# Side-chain preferences of a minibinder against ADP-ribosylation factor

The starting design, a 64-residue minibinder, rested a short strand and its second helix against the target, ADP-ribosylation factor.

Target sequence: MGNIFHRLFGNKEMRILMVGLDAAGKTSILYKLKLGEIVTTIPTIGFNVETVEYKSISFTVWDVGGQDKIRPLWRHYFQNTQGIIFVVDSNDRERIHEARDELTRMLGEDELRDAALLVFANKQDLPNAMTASELTDKMSLHSLRSRSWFIQATCAISGEGLYEGLDWLCSTLKTR

Starting design: GKEELIRRTAAVQREQREILAELGINFRPPRPSRRRTEAQLERDLEFDQGLLRILRRMRREAAQ

The predicted pose of the binder on its target:
């Protein structure tokens, strides 16, 4: 399993934004991507930048939604970004439209126009979670005409779906 | 060398945190790492200095 992540990313230096509303599961995903390393540095409203030594990937992680005054800081982090991982709580029907609005606003930034979008439909282990198909509709992903995007059902707690999503992202970034 | 770049980055990040606190923004930057090359650390410092300039501007505008 660790070797698979190494094969996907190799020694490429990449900047990946991992974003989403608070409590969407970003911390759990980071934990699984680091193969069990404990990630204790993530309050849900801060910025974290990590370079995975084995993979040369920088993840910038923060909550979308919140203080509009910090968006100039966000734009600084958009520079040189190759991919966006947008994490969605598939079970949070009350906030899905908020997540869509924040994604739409973020994708409107010029600095991100060429970034590939991977959506993790997270928390699929929950019995009433929205399907990836349902989330595609609620997030208006089909309206993204000139952007490479993919939605992947995930359970960050078990790690299910993470490799499949990252495989798509890696393959997409390699063809550029 | 690397230790100096790490110290300078830490100092920049400390000022970032002070300004963020004044503005009511929660932010926890990553700690500098000796595992990165000297060139990577130089780019990291330049990135953080750019971020600091943005924070200083935001503080000035908030004071008006």
């Amino acid at each position: 399993m660790g070797n698979i992540f190494h094969r996907l990313f190799g020694n490429k230096e990449m900047r990946i934004l991992m974003v989403g509303l608070d409590a969407a599961g970003k911390t759990s995903i980071l934990y699984k991507l680091k193969l069990g390393e404990i990630v204790t540095t993530i309050p849900t409203i801060g910025f974290n930048v990590e370079t995975v030594e084995y993979k040369s990937i920088s993840f910038t992680v923060w909550d979308v939604g919140g203080q509009d005054k910090i968006r100039p800081l966000w734009r600084h982090y958009f520079q040189n970004t190759q991919g966006i991982i947008f994490v969605v709580d598939s079970n949070d029907r009350e906030r899905i439209h908020e997540a869509r609005d924040e994604l739409t606003r973020m994708l409107g930034e010029d600095e991100l126009r060429d970034a590939a979008l991977l959506v993790f439909a997270n928390k699929q282990d929950l019995p009433n979670a929205m399907t990836a198909s349902e989330l595609t509709d609620k997030m208006s992903l089909h309206s993204l005409r000139s952007r490479s995007w993919f939605i992947q059902a995930t359970c960050a707690i078990s790690g299910e779906g993470l490799y499949e999503g990252l495989d798509w992202l890696c393959s997409t970034l390699k063809t550029r | 060398g690397k230790e100096e770049l790490i110290r300078r980055t830490a100092a920049v990040q400390r000022e970032q945190r002070e300004i963020l606190a004044e503005l009511g923004i929660n932010f926890r930057p990553p700690r500098p790492s000796r595992r990165r090359t000297e060139a990577q650390l130089e780019r990291d410092l330049e990135f953080d200095q750019g971020l600091l300039r943005i924070l200083r501007r935001m503080r000035r505008e908030a004071a008006q």

On the binder's strand, I25 contacted target K69 and I70, and F27 met target F47 and Y77. On its helix, F47, L51, I54, L55 and M58 covered a patch formed by target P72, L73, H76 and Y77. All structures and binding effects were computed rather than measured. Each variant was made from, and compared with, the best design so far, called the reference.

## The strand and the helical face

Changing R to V at position 28 and R to H at position 36 gave a predicted loss of binding. V28 only grazed the target, as arginine had, while H36 gained a hydrogen bond to target E53. These contacts did not explain the loss.

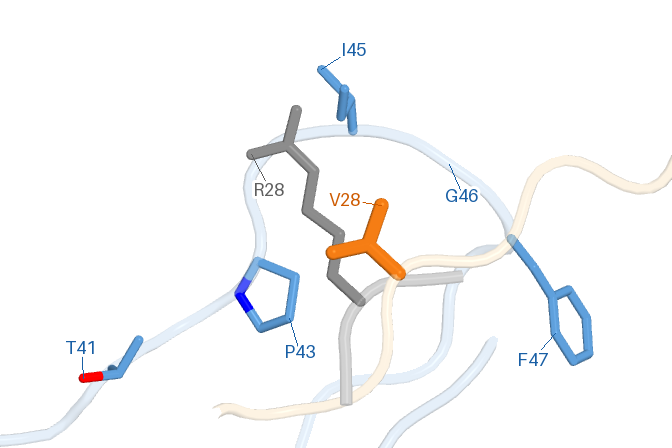
R to V at position 28 near target T41, P43 and F47, with the old side chain gray, the new orange and target residues blue. Dashes in these pictures mark polar contacts in a single prediction; only those that persist from model to model count as bonds in the text.

In terms of modelled binding, L to Q at position 55 was a large step backward. Leucine had rested on target L73, and the variant could not be placed reliably. A polar amide probably suited this hydrophobic contact poorly.

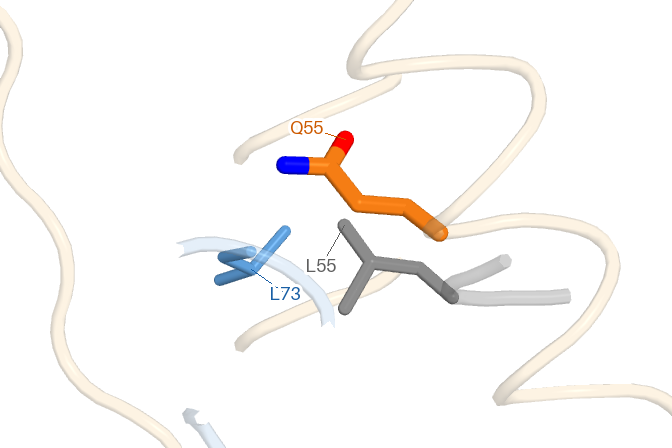
L to Q at position 55, beside target L73.

With N to L at position 26, F to V at position 27 and M to L at position 58, computed affinity fell. The binder shifted: position 27 exchanged target F47 and Y77 for G46, position 58 moved from target L73 to P72, and position 26 remained peripheral. A new salt bridge from binder R31 to target E50 apparently did not compensate.

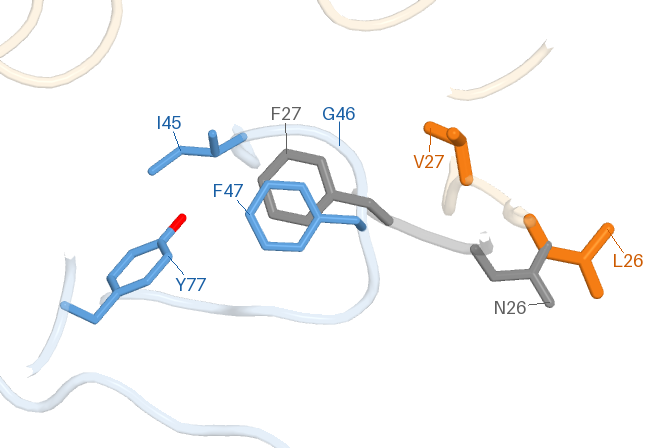
F to V at position 27 and N to L at position 26, near target G46, F47 and Y77.

Given F to L at position 27, R to H at position 28 and P to Q at position 30, the design was expected to bind worse. In a shifted pose, H28 met target N48, but L27 kept target F47 without Y77, and Q30 only brushed target V49, where proline had packed. Reduced hydrophobic contact was a plausible cause.

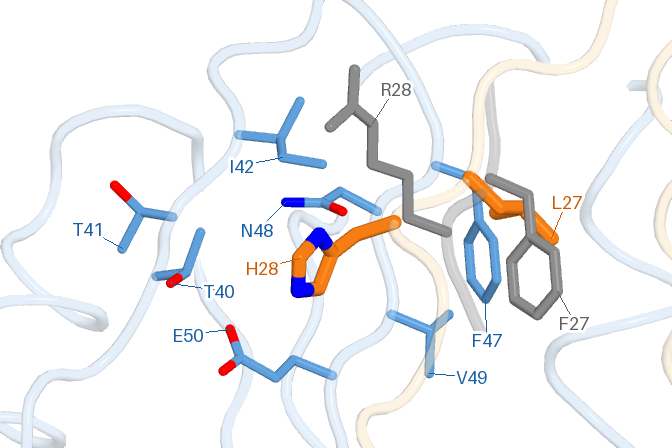
R to H at position 28 and F to L at position 27, near target F47, N48 and V49.

Changing F to Q at position 47 was predicted to make a far looser binder. The ring had lain against target H76 and Y77, and without it no dependable pose emerged, suggesting that it anchored the helix.

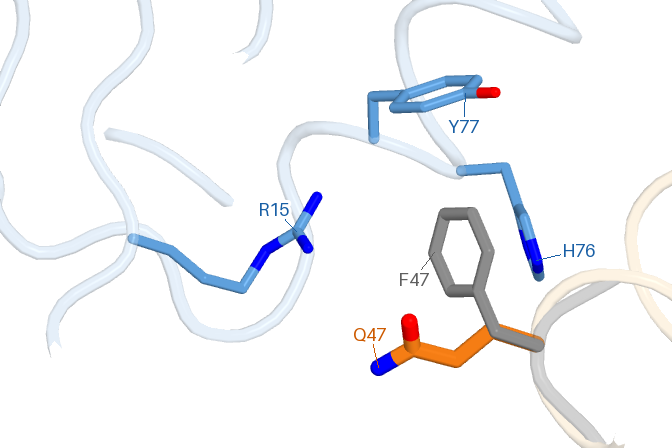
F to Q at position 47, overlaid on the earlier pose beside target R15, H76 and Y77.

Taking on F to L at position 27, R to Q at position 28 and P to Q at position 30 reduced predicted binding. Q28 hydrogen-bonded to target N48 and Q30 reached target P43, but the binder moved, and L27 settled on target I45 and G46. Binder positions 27 and 51 both lost target Y77, which may have outweighed the gains.

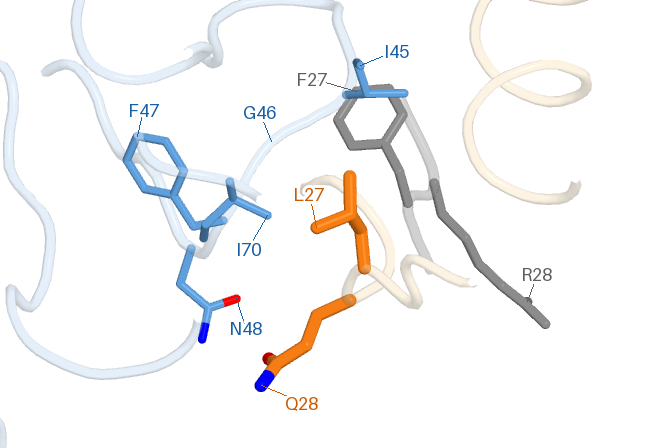
F to L at position 27 and R to Q at position 28 near target I45, G46 and N48, with the old binder overlaid on the new pose.

For modelled binding, P to A at position 30 with I to V at position 54 was an improvement, and this variant became the reference. Position 30 moved from target V49 to T51, while V54 retained target P72 and H76. Binder N26 and R28 gained packing against target G46 and F47 respectively, and binder R43 formed a salt bridge with target E13. Replacing proline frees a backbone NH and may have helped the strand settle, although neither change was tested alone.

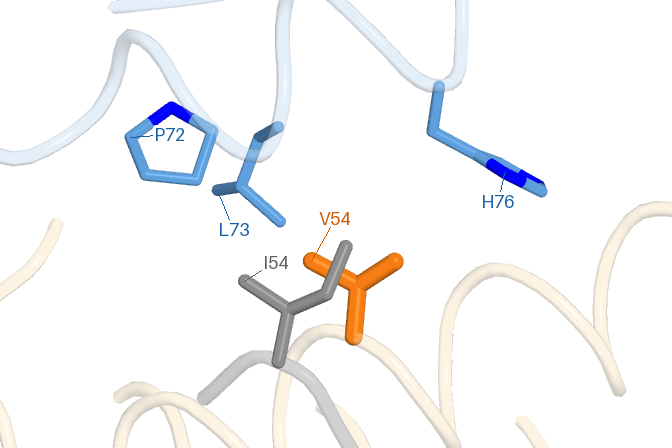
I to V at position 54, beside target P72, L73 and H76.

## The helices around target L73 and H76

With L to A at position 20, computed affinity rose, and the change was carried forward. This first-helix leucine had skimmed target L73, whereas alanine made no lasting contact. Binder D44 also approached the like-charged target E13 and E53, so the contacts offered no clear explanation.

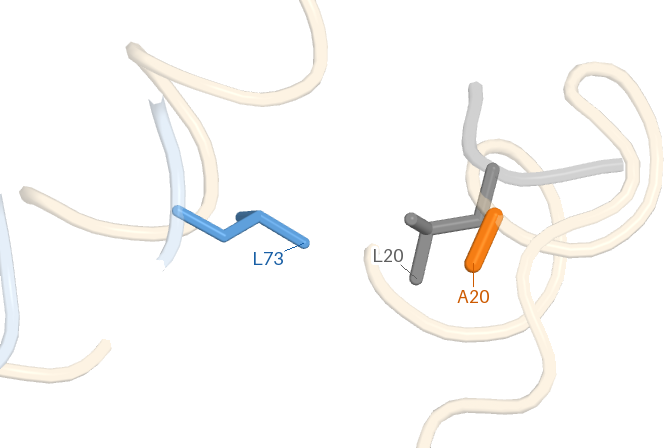
L to A at position 20, near target L73.

Given F to G at position 47 and V to T at position 54, the design was expected to bind far worse. Glycine gave up the ring's packing against target R15, H76 and Y77. Threonine traded packing against target P72, L73 and H76 for a hydrogen bond to that histidine, and the pose shifted. Both changes removed nonpolar surface that the helix probably relied on.

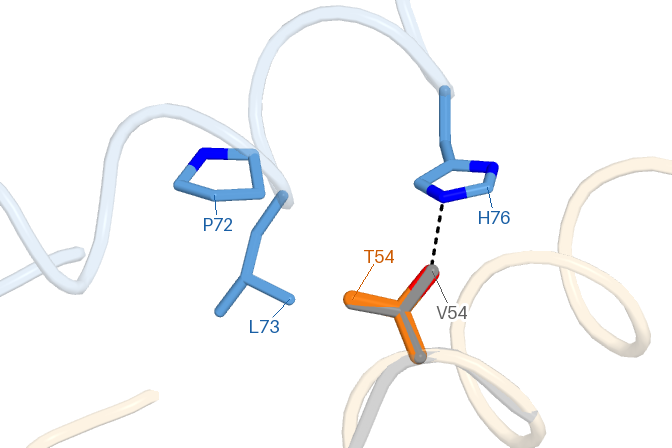
V to T at position 54 near target P72, L73 and H76, with the old binder overlaid on the new pose.

Changing L to I at position 51 was predicted to loosen binding. Isoleucine still contacted target H76 and Y77 and added L73, but its backbone no longer hydrogen-bonded to target H76. Branching closer to the backbone may have disturbed the fit.

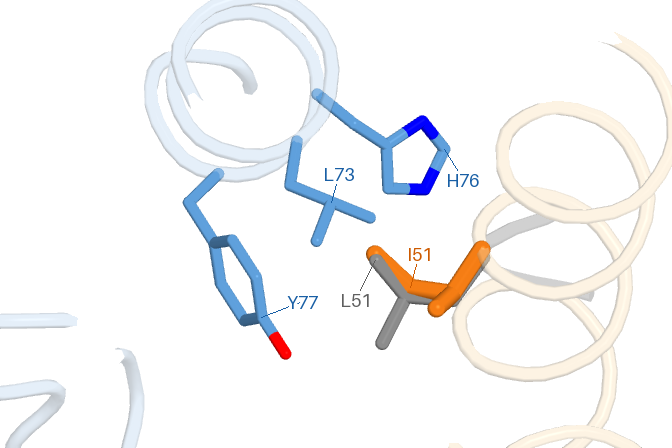
L to I at position 51, beside target L73, H76 and Y77.

## The strand pairing and the charged rim

Adopting N to Q at position 26 and R to W at position 28 brought a predicted loss of binding. In the reference, these positions paired backbone to backbone with target N48, V49 and T51, and R28 formed a salt bridge with target E50. Both replacements made only glancing contacts, suggesting that together they disrupted the pairing.

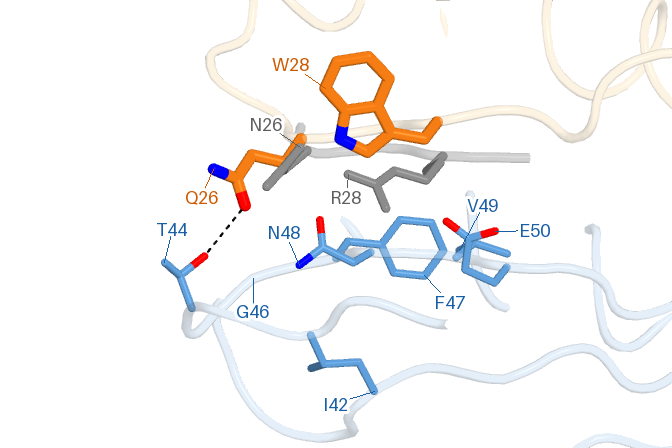
R to W at position 28 and N to Q at position 26, near target N48, V49 and E50.

In modelled binding, A to Y at position 30 was a step backward. Tyrosine preserved packing against target T51 and E53 but lost the main-chain hydrogen bond with T51, and binder N26 also lost contacts. The bulky ring may have lifted the strand away.

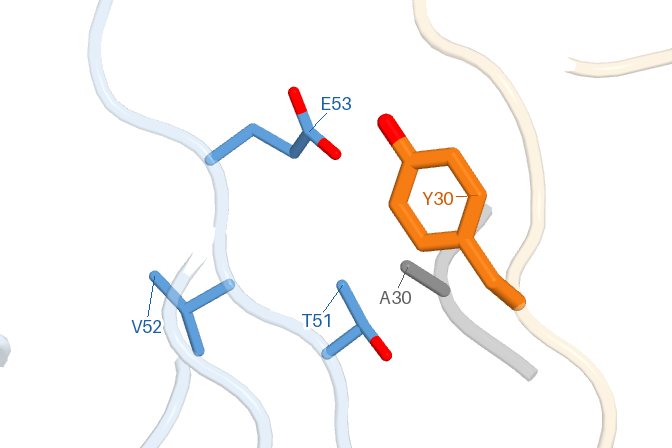
A to Y at position 30, beside target T51, V52 and E53.

With R to Y at position 43, D to K at position 44 and L to R at position 51, computed affinity fell sharply, and no reliable pose remained. The changes removed an acid near target E13 and E53, but also the salt bridge to E13 and the leucine against target H76 and Y77. A charge within the hydrophobic face was a likely, though unisolated, cause.

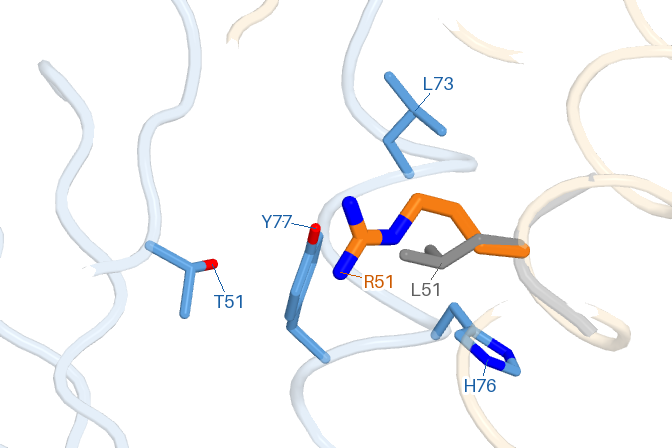
L to R at position 51, overlaid on the earlier pose beside target L73, H76 and Y77.

Given R to K at position 35, the design was expected to bind about as well, and the reference stood. Neither loop residue held a stable contact. Elsewhere, binder R28 gained a hydrogen bond to target T44, while binder R36 released target E53 and K55.

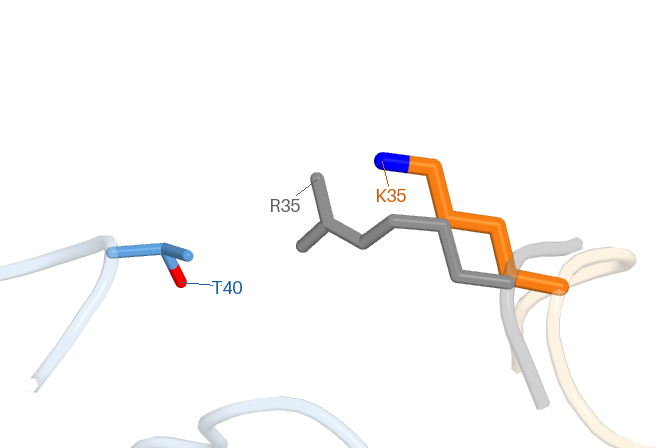
R to K at position 35, with target T40.

Together, G to N at position 24, F to I at position 27 and R to H at position 28 were predicted to make a tighter binder, which became the reference. Position 24 switched its backbone hydrogen bond from target K69 to the backbone of target F47, with which binder N26 now also paired. Position 27 moved from target V49 and Y77 to L73. H28 lost the salt bridge to target E50 but stayed paired with target V49 and T51. Extended pairing, perhaps helped by the strand preference of isoleucine, could explain the joint gain.

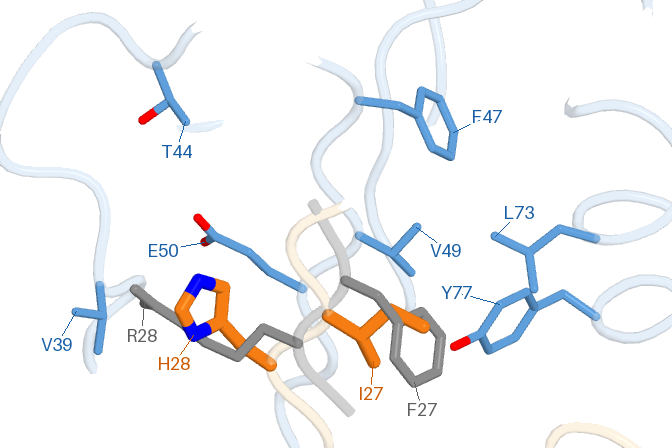
R to H at position 28 and F to I at position 27, near target V49, E50, L73 and Y77.

Taking on N to Y at position 24 left predicted binding essentially unchanged, and the change was not kept. Binder I25 regained target I70. Both residues at position 24 bonded to target F47 through the backbone, which probably explained the tolerance.

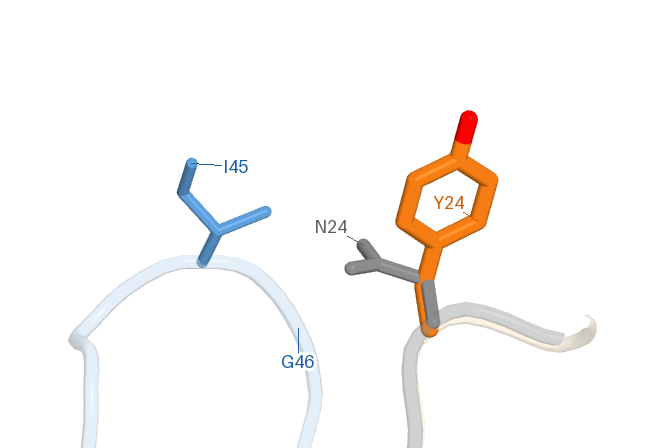
N to Y at position 24, near target I45 and G46.

## The site beside target R15 and Y77

In terms of modelled binding, F to S at position 47 was a setback. Serine merely brushed target H76, where phenylalanine had covered target R15, H76 and Y77. Hydrogen bonds from binder Q40 to target S56 and from the binder L51 backbone to target H76 also disappeared, again suggesting that the ring steadied the helix.

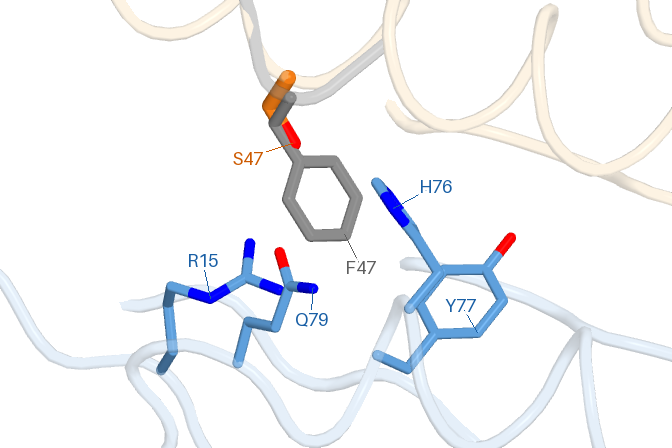
F to S at position 47, beside target R15, H76 and Y77.

With N to D at position 24, R to Y at position 36 and F to M at position 47, computed affinity dropped steeply. Methionine preserved the ring's contacts, but D24 lost its pairing with target F47, and Y36 left target E13 and K55 for E53. The lost pairing and salt bridge may have mattered, although a cost from methionine could not be excluded.

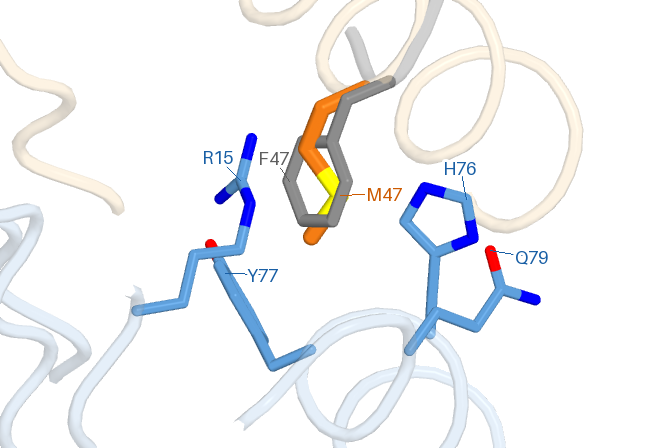
F to M at position 47, beside target R15, H76 and Y77.

## The interface as a whole

The best design carried A20, N24, I27, H28, A30 and V54. It was predicted to bind far better than the start, with a confidently modelled interface.

Final design: GKEELIRRTAAVQREQREIAAELNINIHPARPSRRRTEAQLERDLEFDQGLLRVLRRMRREAAQ

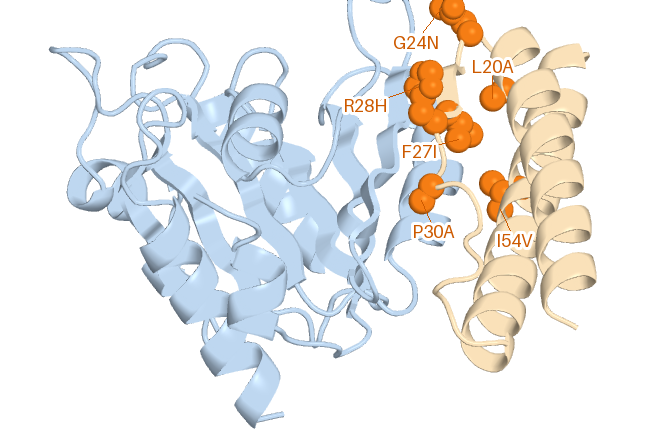
The final complex, with the target pale blue, the binder pale orange and side chains that differ from the start as orange spheres.

The predictions favored a hydrophobic helical face over target P72, L73, H76 and Y77, with phenylalanine at binder position 47, leucines at 51 and 55, and nonpolar residues at 54 and 58. They disfavored polar replacements on this face, and even isoleucine at 51. On the first helix, alanine was preferred to leucine at 20.

They also favored backbone pairing of binder positions 24, 26 and 28 with target F47, V49 and T51. The best arrangement combined N24, N26 and H28 with isoleucines at 25 and 27, while binder R36 and R43 formed salt bridges with target E13. Position 30 fared better with small alanine than with bulky tyrosine, and changes that sacrificed this pairing were the ones to avoid.